Engineer: The target is a bacterial anti-sigma factor antagonist: MSLKVNVEEKSGDVFVFTMAGSIDSDTYKILDDKVMPILDAGAKVAIFDMGGVEYISSMGLNTIFKVQRSLDKTNGTFMMTNIQPQVKKVFDIVKALPSMKVFETIEEVDAYLYKIQQDELEKGNRPL

The starting design is a 77-residue minibinder: SDELEKKFKEVIKNPDEDRYKSVILVMLQYPDESFEEVIKIMVKAFKEEGKEIDMEYFKQFFDPKELKIIEDALNNN

Folding the sequences together gives this model.
């Protein structure tokens, strides 16, 4: 089993992580090693594009919740999109999705990101 | 830890068919703990409550390496 994680900086504090493969006990560290240094450096928004993720195990779920908790501590935003049906079943079983910002498409993510950037400008803050 | 074991016992005592889903939810509340340590505590809680583990149900959430850790913990308790 393998996992590829590519990162794109959309803006100074906004990062998109595009994943392909499996997130399991063999690969969860690949995800952790890619994401956590960026969050520790102060990223405000992390977006997981899960479109290429075909499988997730309990260790994969644990890593996802670790990322969410890290951003929650810094008042950041964690979003996921393009979750495949078989992976979504795992999230549904553990009732994880109601507490997470999950979107079906990248277009919906972009719309939400635009909304939070407008909210920050109205407060007199820097855009994300 | 004592808090994690208590949480496992609370969800394991319930005769609800969602018991295993609740066990997974408890595990996810401790993302910084080692998987092996969490599993040892879970297995201890099942044994102390006199409840058997349905390994076929666990196959939905655990990969082969994770299942091996669970099986080893069952055999060592």
């Amino acid at each position: 089993m393998s996992l590829k994680v590519n990162v794109e900086e959309k803006s100074g504090d906004v990062f998109v992580f595009t994943m392909a493969g499996s997130i399991d006990s063999d690969t969860y560290k690949i995800l952790d090693d890619k994401v956590m240094p960026i969050l520790d450096a102060g990223a405000k928004v992390a977006i997981f594009d899960m479109g290429g993720v075909e499988y997730i195990s309990s260790m994969g779920l644990n890593t996802i919740f670790k990322v969410q908790r890290s951003l929650d501590k810094t008042n950041g935003t964690f979003m996921m999109t393009n979750i495949q049906p078989q992976v979504k079943k795992v999230f549904d079983i553990v009732k994880a999705l109601p507490s997470m910002k999950v979107f079906e498409t990248i277009e919906e993510v972009d719309a939400y990101l635009y909304k939070i950037q407008q909210d920050e400008l109205e407060k007199g803050n820097r855009p994300l | 830890s004592d808090e994690l074991e208590k949480k496992f016992k609370e969800v394991i005592k319930n005769p609800d068919e969602d018991r295993y889903k609740s066990v997974i939810l408890v595990m996810l509340q401790y993302p910084d703990e080692s998987f092996e340590e969490v599993i040892k505590i879970m297995v201890k809680a099942f044994k102390e409550e006199g409840k058997e583990i349905d390994m076929e149900y666990f196959k939905q959430f655990f990969d082969p390496k994770e299942l091996k850790i669970i099986e080893d913990a069952l055999n060592n308790n």

Where does it sit?

Analyst: Against the target's hydrophobic Leu61, Phe65, Val90, Ile93 and Val94, reaching past Ser58, Met59 and Asn62 to the polar loop from Asp24 to Asp26. All structures and affinity changes here are predictions, not measurements.

Engineer: What does Lys21Arg/Asp32His do to the binder?

Analyst: Predicted affinity is higher, making this the incumbent, the design each step builds on. In helix 2, Arg21 extends lysine's contact with target Ile93 to Val94 and Lys95, despite the latter's like charge. In helix 3, Asp32 only grazes target Lys66, whereas histidine lies against Tyr28 and Met59 and hydrogen-bonds to Asn62 and Thr63. A polar ring plausibly suits that mixed surface, though either replacement could contribute.

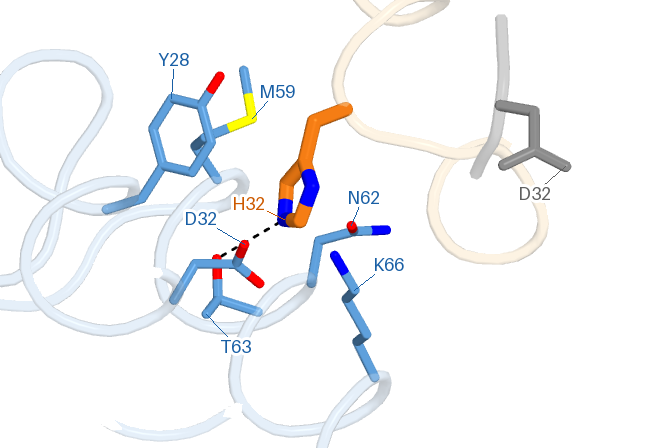
Asp32His near target Tyr28, Asn62 and Thr63, with the old side chain gray, the new orange and target residues blue. These views use one predicted model apiece and draw its polar contacts as dashes; a bond that most other predictions lack is treated as absent in the text.

Engineer: And Phe35Tyr/Asp63Glu?

Analyst: The pair is expected to reduce affinity and is dropped. Tyr35 gains a hydrogen bond to target Asn62 but leaves Met59. The longer Glu63 keeps its loop's bonds to target Ser25 and Ser57 but loses contact with Tyr55. Poorer packing may outweigh the added bond.

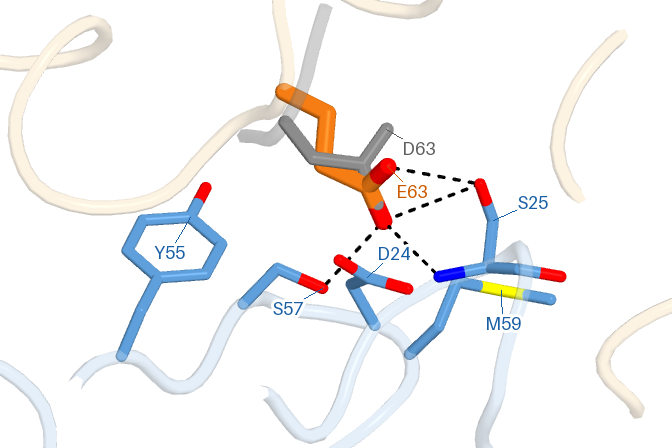
Asp63Glu beside target Ser25, Tyr55 and Ser57.

Engineer: What about Ile24Leu/Tyr30Val?

Analyst: Predicted affinity is much higher, and both are kept. Position 24 still touches target Val94, and loop position 30 still bonds through its backbone to target Asn62. The binder's Met27 gains a backbone bond to Asn62 too, so the segment may settle better, but the contacts hardly explain so large a gain.

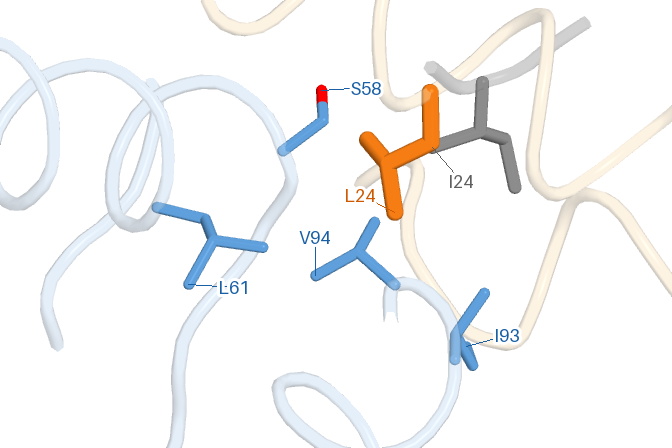
Ile24Leu among target Ser58, Leu61, Ile93 and Val94.

Engineer: How does Arg21Tyr/His32Ile fare?

Analyst: Predicted affinity is lower, so the incumbent stays. Tyr21 loses target Ile93. Ile32 still touches target Tyr28 and Met59, but its hydrocarbon side chain cannot hydrogen-bond to Asn62 or Thr63, a likely cost.

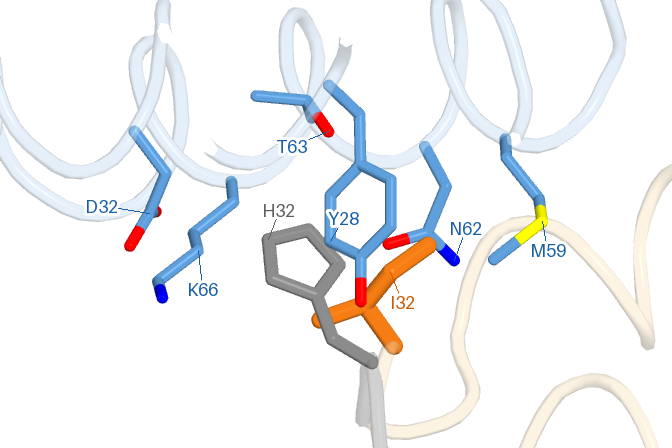
His32Ile facing target Tyr28, Met59, Asn62 and Thr63.

Engineer: And Arg19Ala/Ser34Glu?

Analyst: This is expected to enhance affinity and becomes the incumbent. The positions, in helices 2 and 3, make no steady target contact before or after. Helix stability or a more negative charge might matter, but the interface offers no explanation.

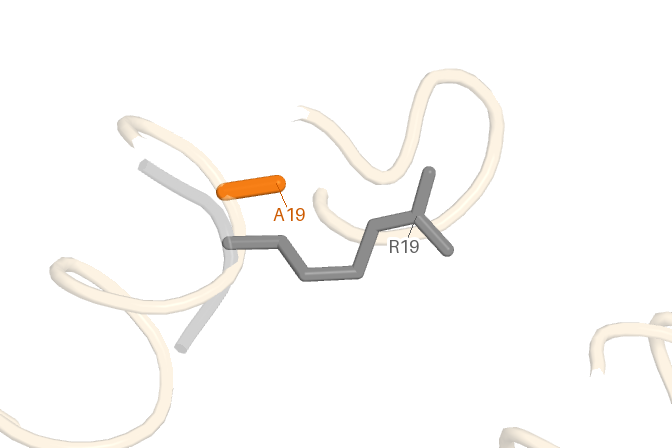
Arg19Ala, with no target residue close enough to draw.

Engineer: What comes of Leu25Lys/Met27Leu?

Analyst: Predicted affinity is about the same, so neither is adopted. Lys25 touches target Val94 as leucine does, presumably through its hydrocarbon stem. Leu27 retains the bond to target Asn62, which uses the binder's backbone.

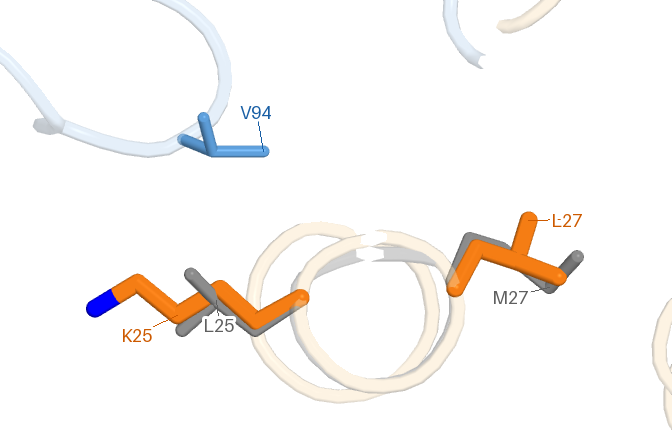
Leu25Lys/Met27Leu with target Val94.

Engineer: And Pro31Met/Glu36Asp?

Analyst: Predicted affinity is far lower, and the pair is discarded. Neither position steadily touches the target in either design, although binder Tyr57 loses target Ile93. Proline may brace the loop before helix 3, and aspartate favors helices less than glutamate, but those are guesses about the fold.

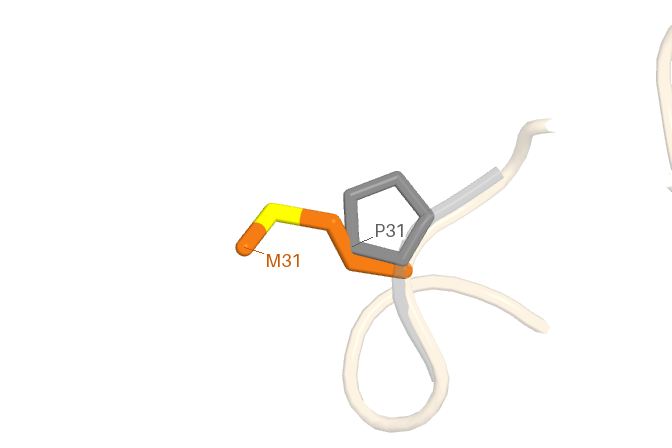
Pro31Met, with no target residue within drawing range.

Engineer: What does Leu25Lys/Phe62Met give?

Analyst: Little change in predicted affinity, so the incumbent stands. This time Lys25 leaves target Val94. In the loop after helix 4, Phe62 rests on target Ser58, which methionine merely brushes. New hydrogen bonds from binder Glu66 to target Ser57 and Ser58 may compensate.

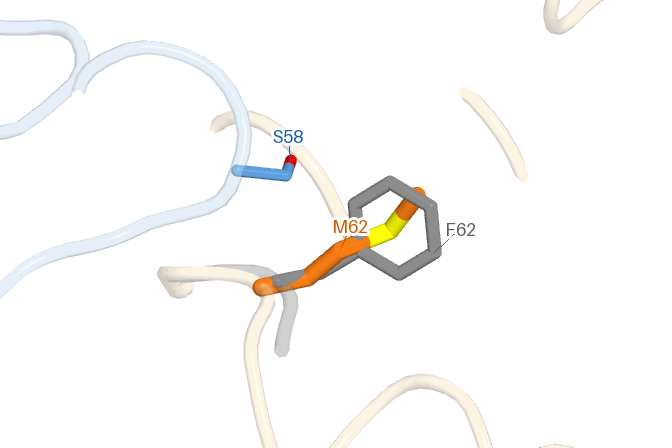
Phe62Met beside target Ser58.

Engineer: And Asn14Lys/Ile53Val?

Analyst: Predicted affinity is essentially unchanged, and neither is carried forward. Both are loop positions without steady target contact, old or new, and the contacts that shift elsewhere seem to balance out.

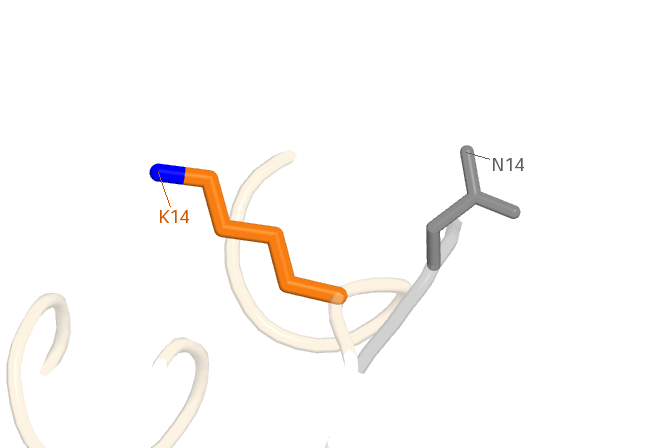
Asn14Lys, with no target residue near enough to show.

Engineer: How about Glu48Asp/Phe62Met?

Analyst: The pair is expected to leave affinity about level and is set aside. Position 48, in helix 3, stays clear of the interface. Met62 again loosens the contact with target Ser58, while binder Leu28 picks up contact with that serine.

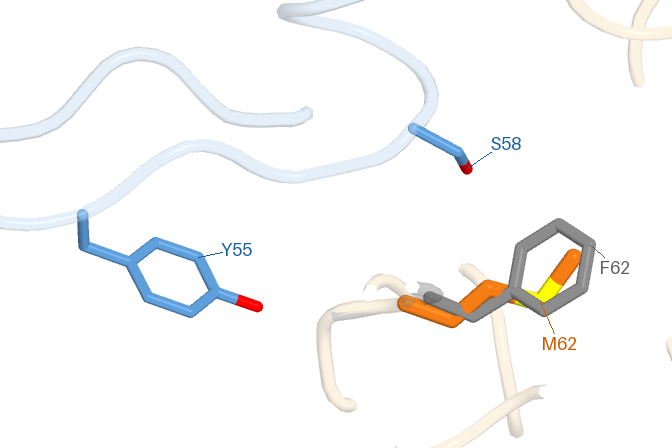
Phe62Met near target Tyr55 and Ser58.

Engineer: And Met27Leu/Phe62Met?

Analyst: Predicted affinity hardly moves, nor does the incumbent. Leu27 preserves the backbone bond to target Asn62, and Met62 only skims target Tyr55 and Ser58. Both positions apparently tolerate another sizable hydrophobic side chain.

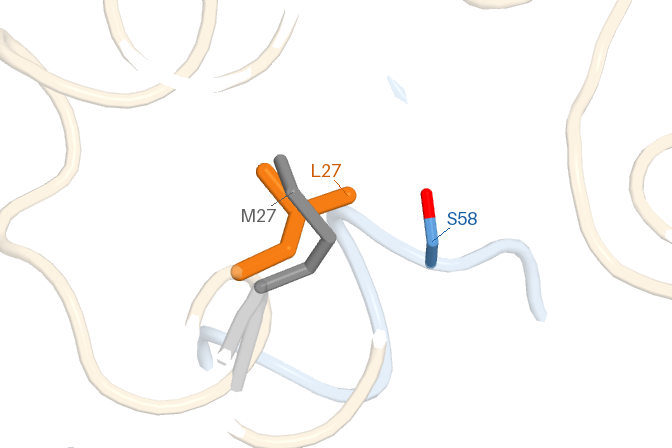
Met27Leu with target Ser58.

Engineer: What happens with Arg21Glu/Leu28Gln?

Analyst: It is expected to reduce affinity sharply and is not kept. Glu21 turns a like-charge pairing with target Lys95 into a salt bridge, but leaves Val94. Gln28 puts a polar amide against target Leu61 and Phe65 and loses leucine's contact with Val94, as do the binder's Leu24 and Leu25. A salt bridge probably cannot repay that lost hydrophobic cover.

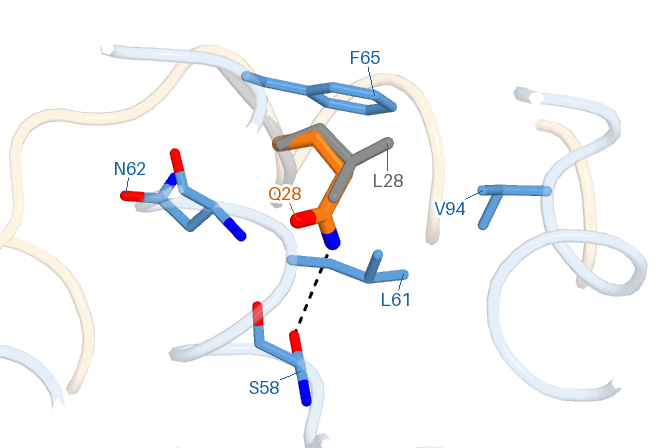
Leu28Gln among target Leu61, Asn62, Phe65 and Val94.

Engineer: And Phe61Leu/Asp63Asn?

Analyst: Predicted affinity is much lower, so the incumbent holds. In helix 4, the binder's smaller Leu61 keeps the backbone bond to target Ser58 and touches Val90 and Ile93, but gives up target Leu61 and Val94. Asn63 removes a like charge near target Asp24, yet forfeits the hydrogen bonds to Ser25 and Ser57. Either loss could be responsible.

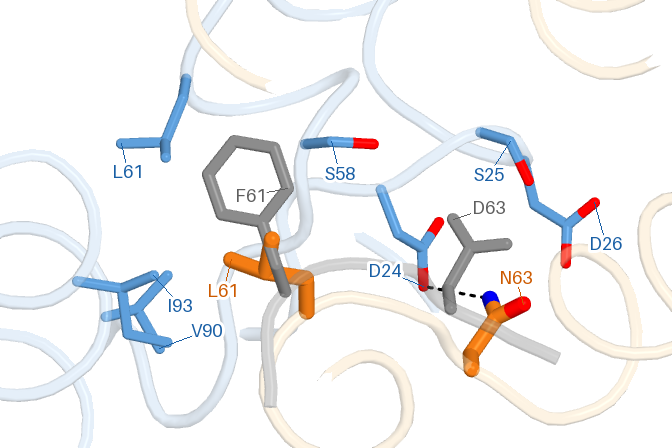
Phe61Leu/Asp63Asn with target Asp24, Ser25, Ser58, Leu61 and Ile93.

Engineer: What about Leu24Trp/Phe62Gln?

Analyst: Predicted affinity is far lower, and both are dropped. Trp24 reaches beyond target Val94 to Leu61, Val90 and Ile93 and hydrogen-bonds to Ser58. Gln62 trades packing on that serine for a hydrogen bond. Meanwhile binder Leu28 loses its backbone bond to target Arg69, and binder Phe35 leaves target Asn62. Tryptophan's bulk may displace its neighbors, or position 62 may need to stay nonpolar.

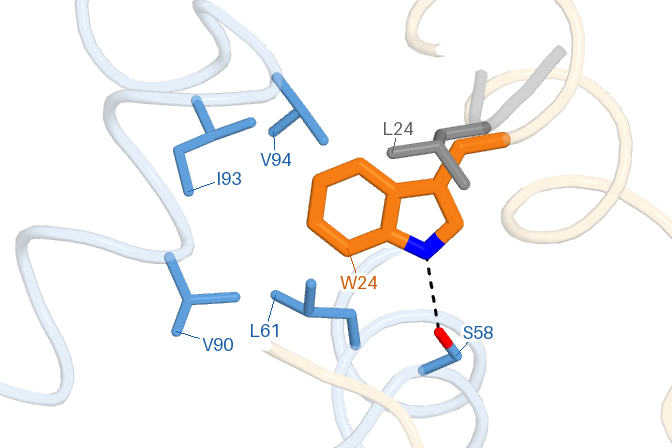
Leu24Trp among target Ser58, Leu61, Val90, Ile93 and Val94.

Engineer: And Arg21Gln/Met27Ser?

Analyst: These are expected to reduce affinity greatly, so the incumbent remains. Gln21 bonds to the backbone of target Ile93 but abandons Val94 and Lys95. Ser27 loses the backbone bond to target Asn62 that methionine and leucine both maintain, hinting that a larger side chain helps position this stretch.

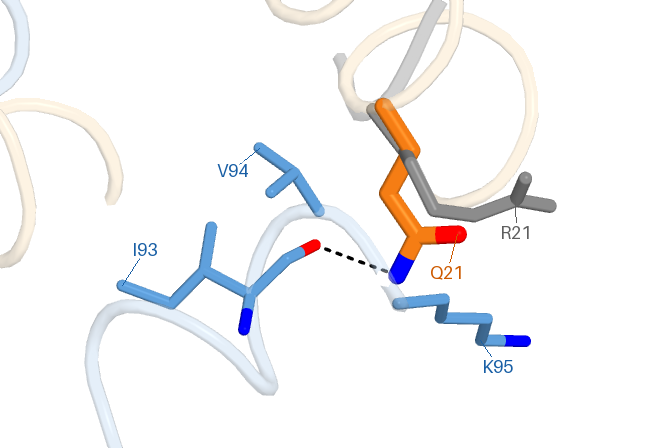
Arg21Gln near target Ile93, Val94 and Lys95.

Engineer: How does Val30Phe/His32Glu turn out?

Analyst: Predicted affinity is much lower, and neither survives. Phe30 keeps its backbone bond to target Asn62, but binder Met27 loses its own, as it also lacks with tyrosine at 30. Glu32 forms a salt bridge with target Lys66, yet approaches the target's negative Asp32 and loses histidine's bonds to Asn62 and Thr63. Both replacements are plausible causes.

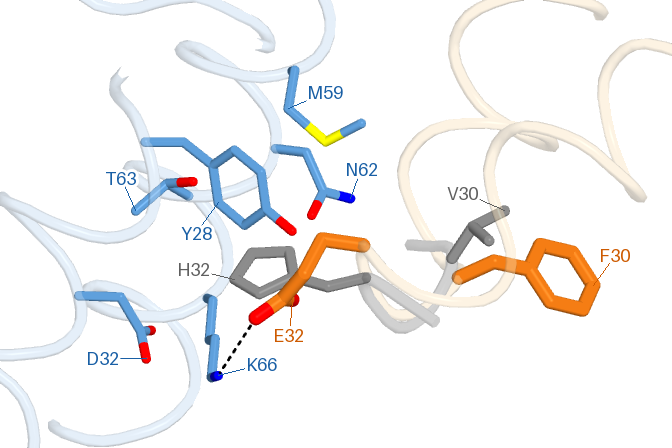
Val30Phe/His32Glu with target Asp32, Asn62, Thr63 and Lys66.

Engineer: And His32Pro/Phe62Met?

Analyst: That is expected to reduce affinity, and the incumbent stays. Pro32 touches target Tyr28 and Lys66 but makes no hydrogen bond to Asn62 or Thr63. Met62 again barely reaches target Ser58. Since it is tolerated in other pairings, proline is the likelier cause.

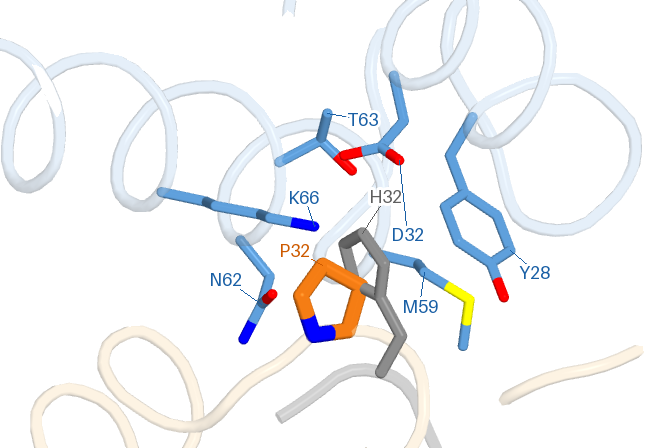
His32Pro facing target Tyr28, Asn62, Thr63 and Lys66.

Engineer: Which design is best overall?

Analyst: The one carrying Arg19Ala/Lys21Arg/Ile24Leu/Tyr30Val/Asp32His/Ser34Glu, with a confidently modelled interface and predicted affinity far higher than at the start: SDELEKKFKEVIKNPDEDAYRSVLLVMLQVPHEEFEEVIKIMVKAFKEEGKEIDMEYFKQFFDPKELKIIEDALNNN

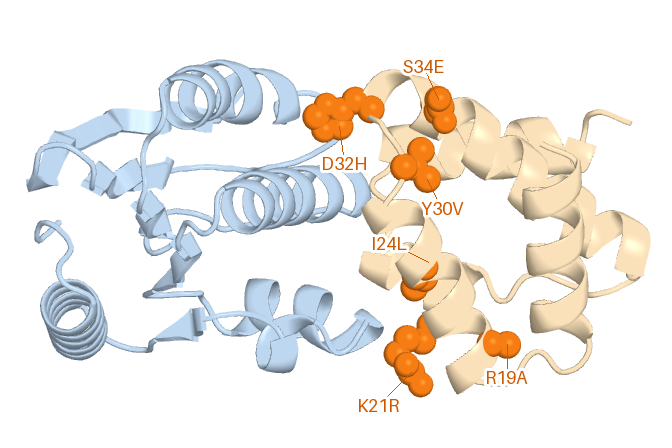
The final complex, target pale blue and binder pale orange, with side chains that differ from the start as orange spheres.

Engineer: So what does this target want from a binder?

Analyst: With replacements always paired, individual roles remain inferences. The predictions favor hydrophobic cover for target Leu61, Phe65, Ile93 and Val94, supplied by the binder's Leu24, Leu28 and Phe61 and edged by Arg21. Target Asn62 takes backbone bonds from binder positions 27, 28 and 30, apparently best with methionine or leucine at 27 and valine at 30.

On the polar side, they favor binder His32 bonding to target Asn62 and Thr63, and the short Asp63 bonding to target Ser25 and Ser57. Binder Phe35 covers target Met59, while binder Lys65 and Glu66 meet target Asp26 and Ser58. Phenylalanine or methionine serves at binder position 62. Away from the interface, keep Ala19 with Glu34, and Pro31 with Glu36.

The predictions argue against bulky rings at 24 or 30, a polar side chain at 28, a smaller one at 27 or 61, and giving up packing or existing hydrogen bonds for a new salt bridge.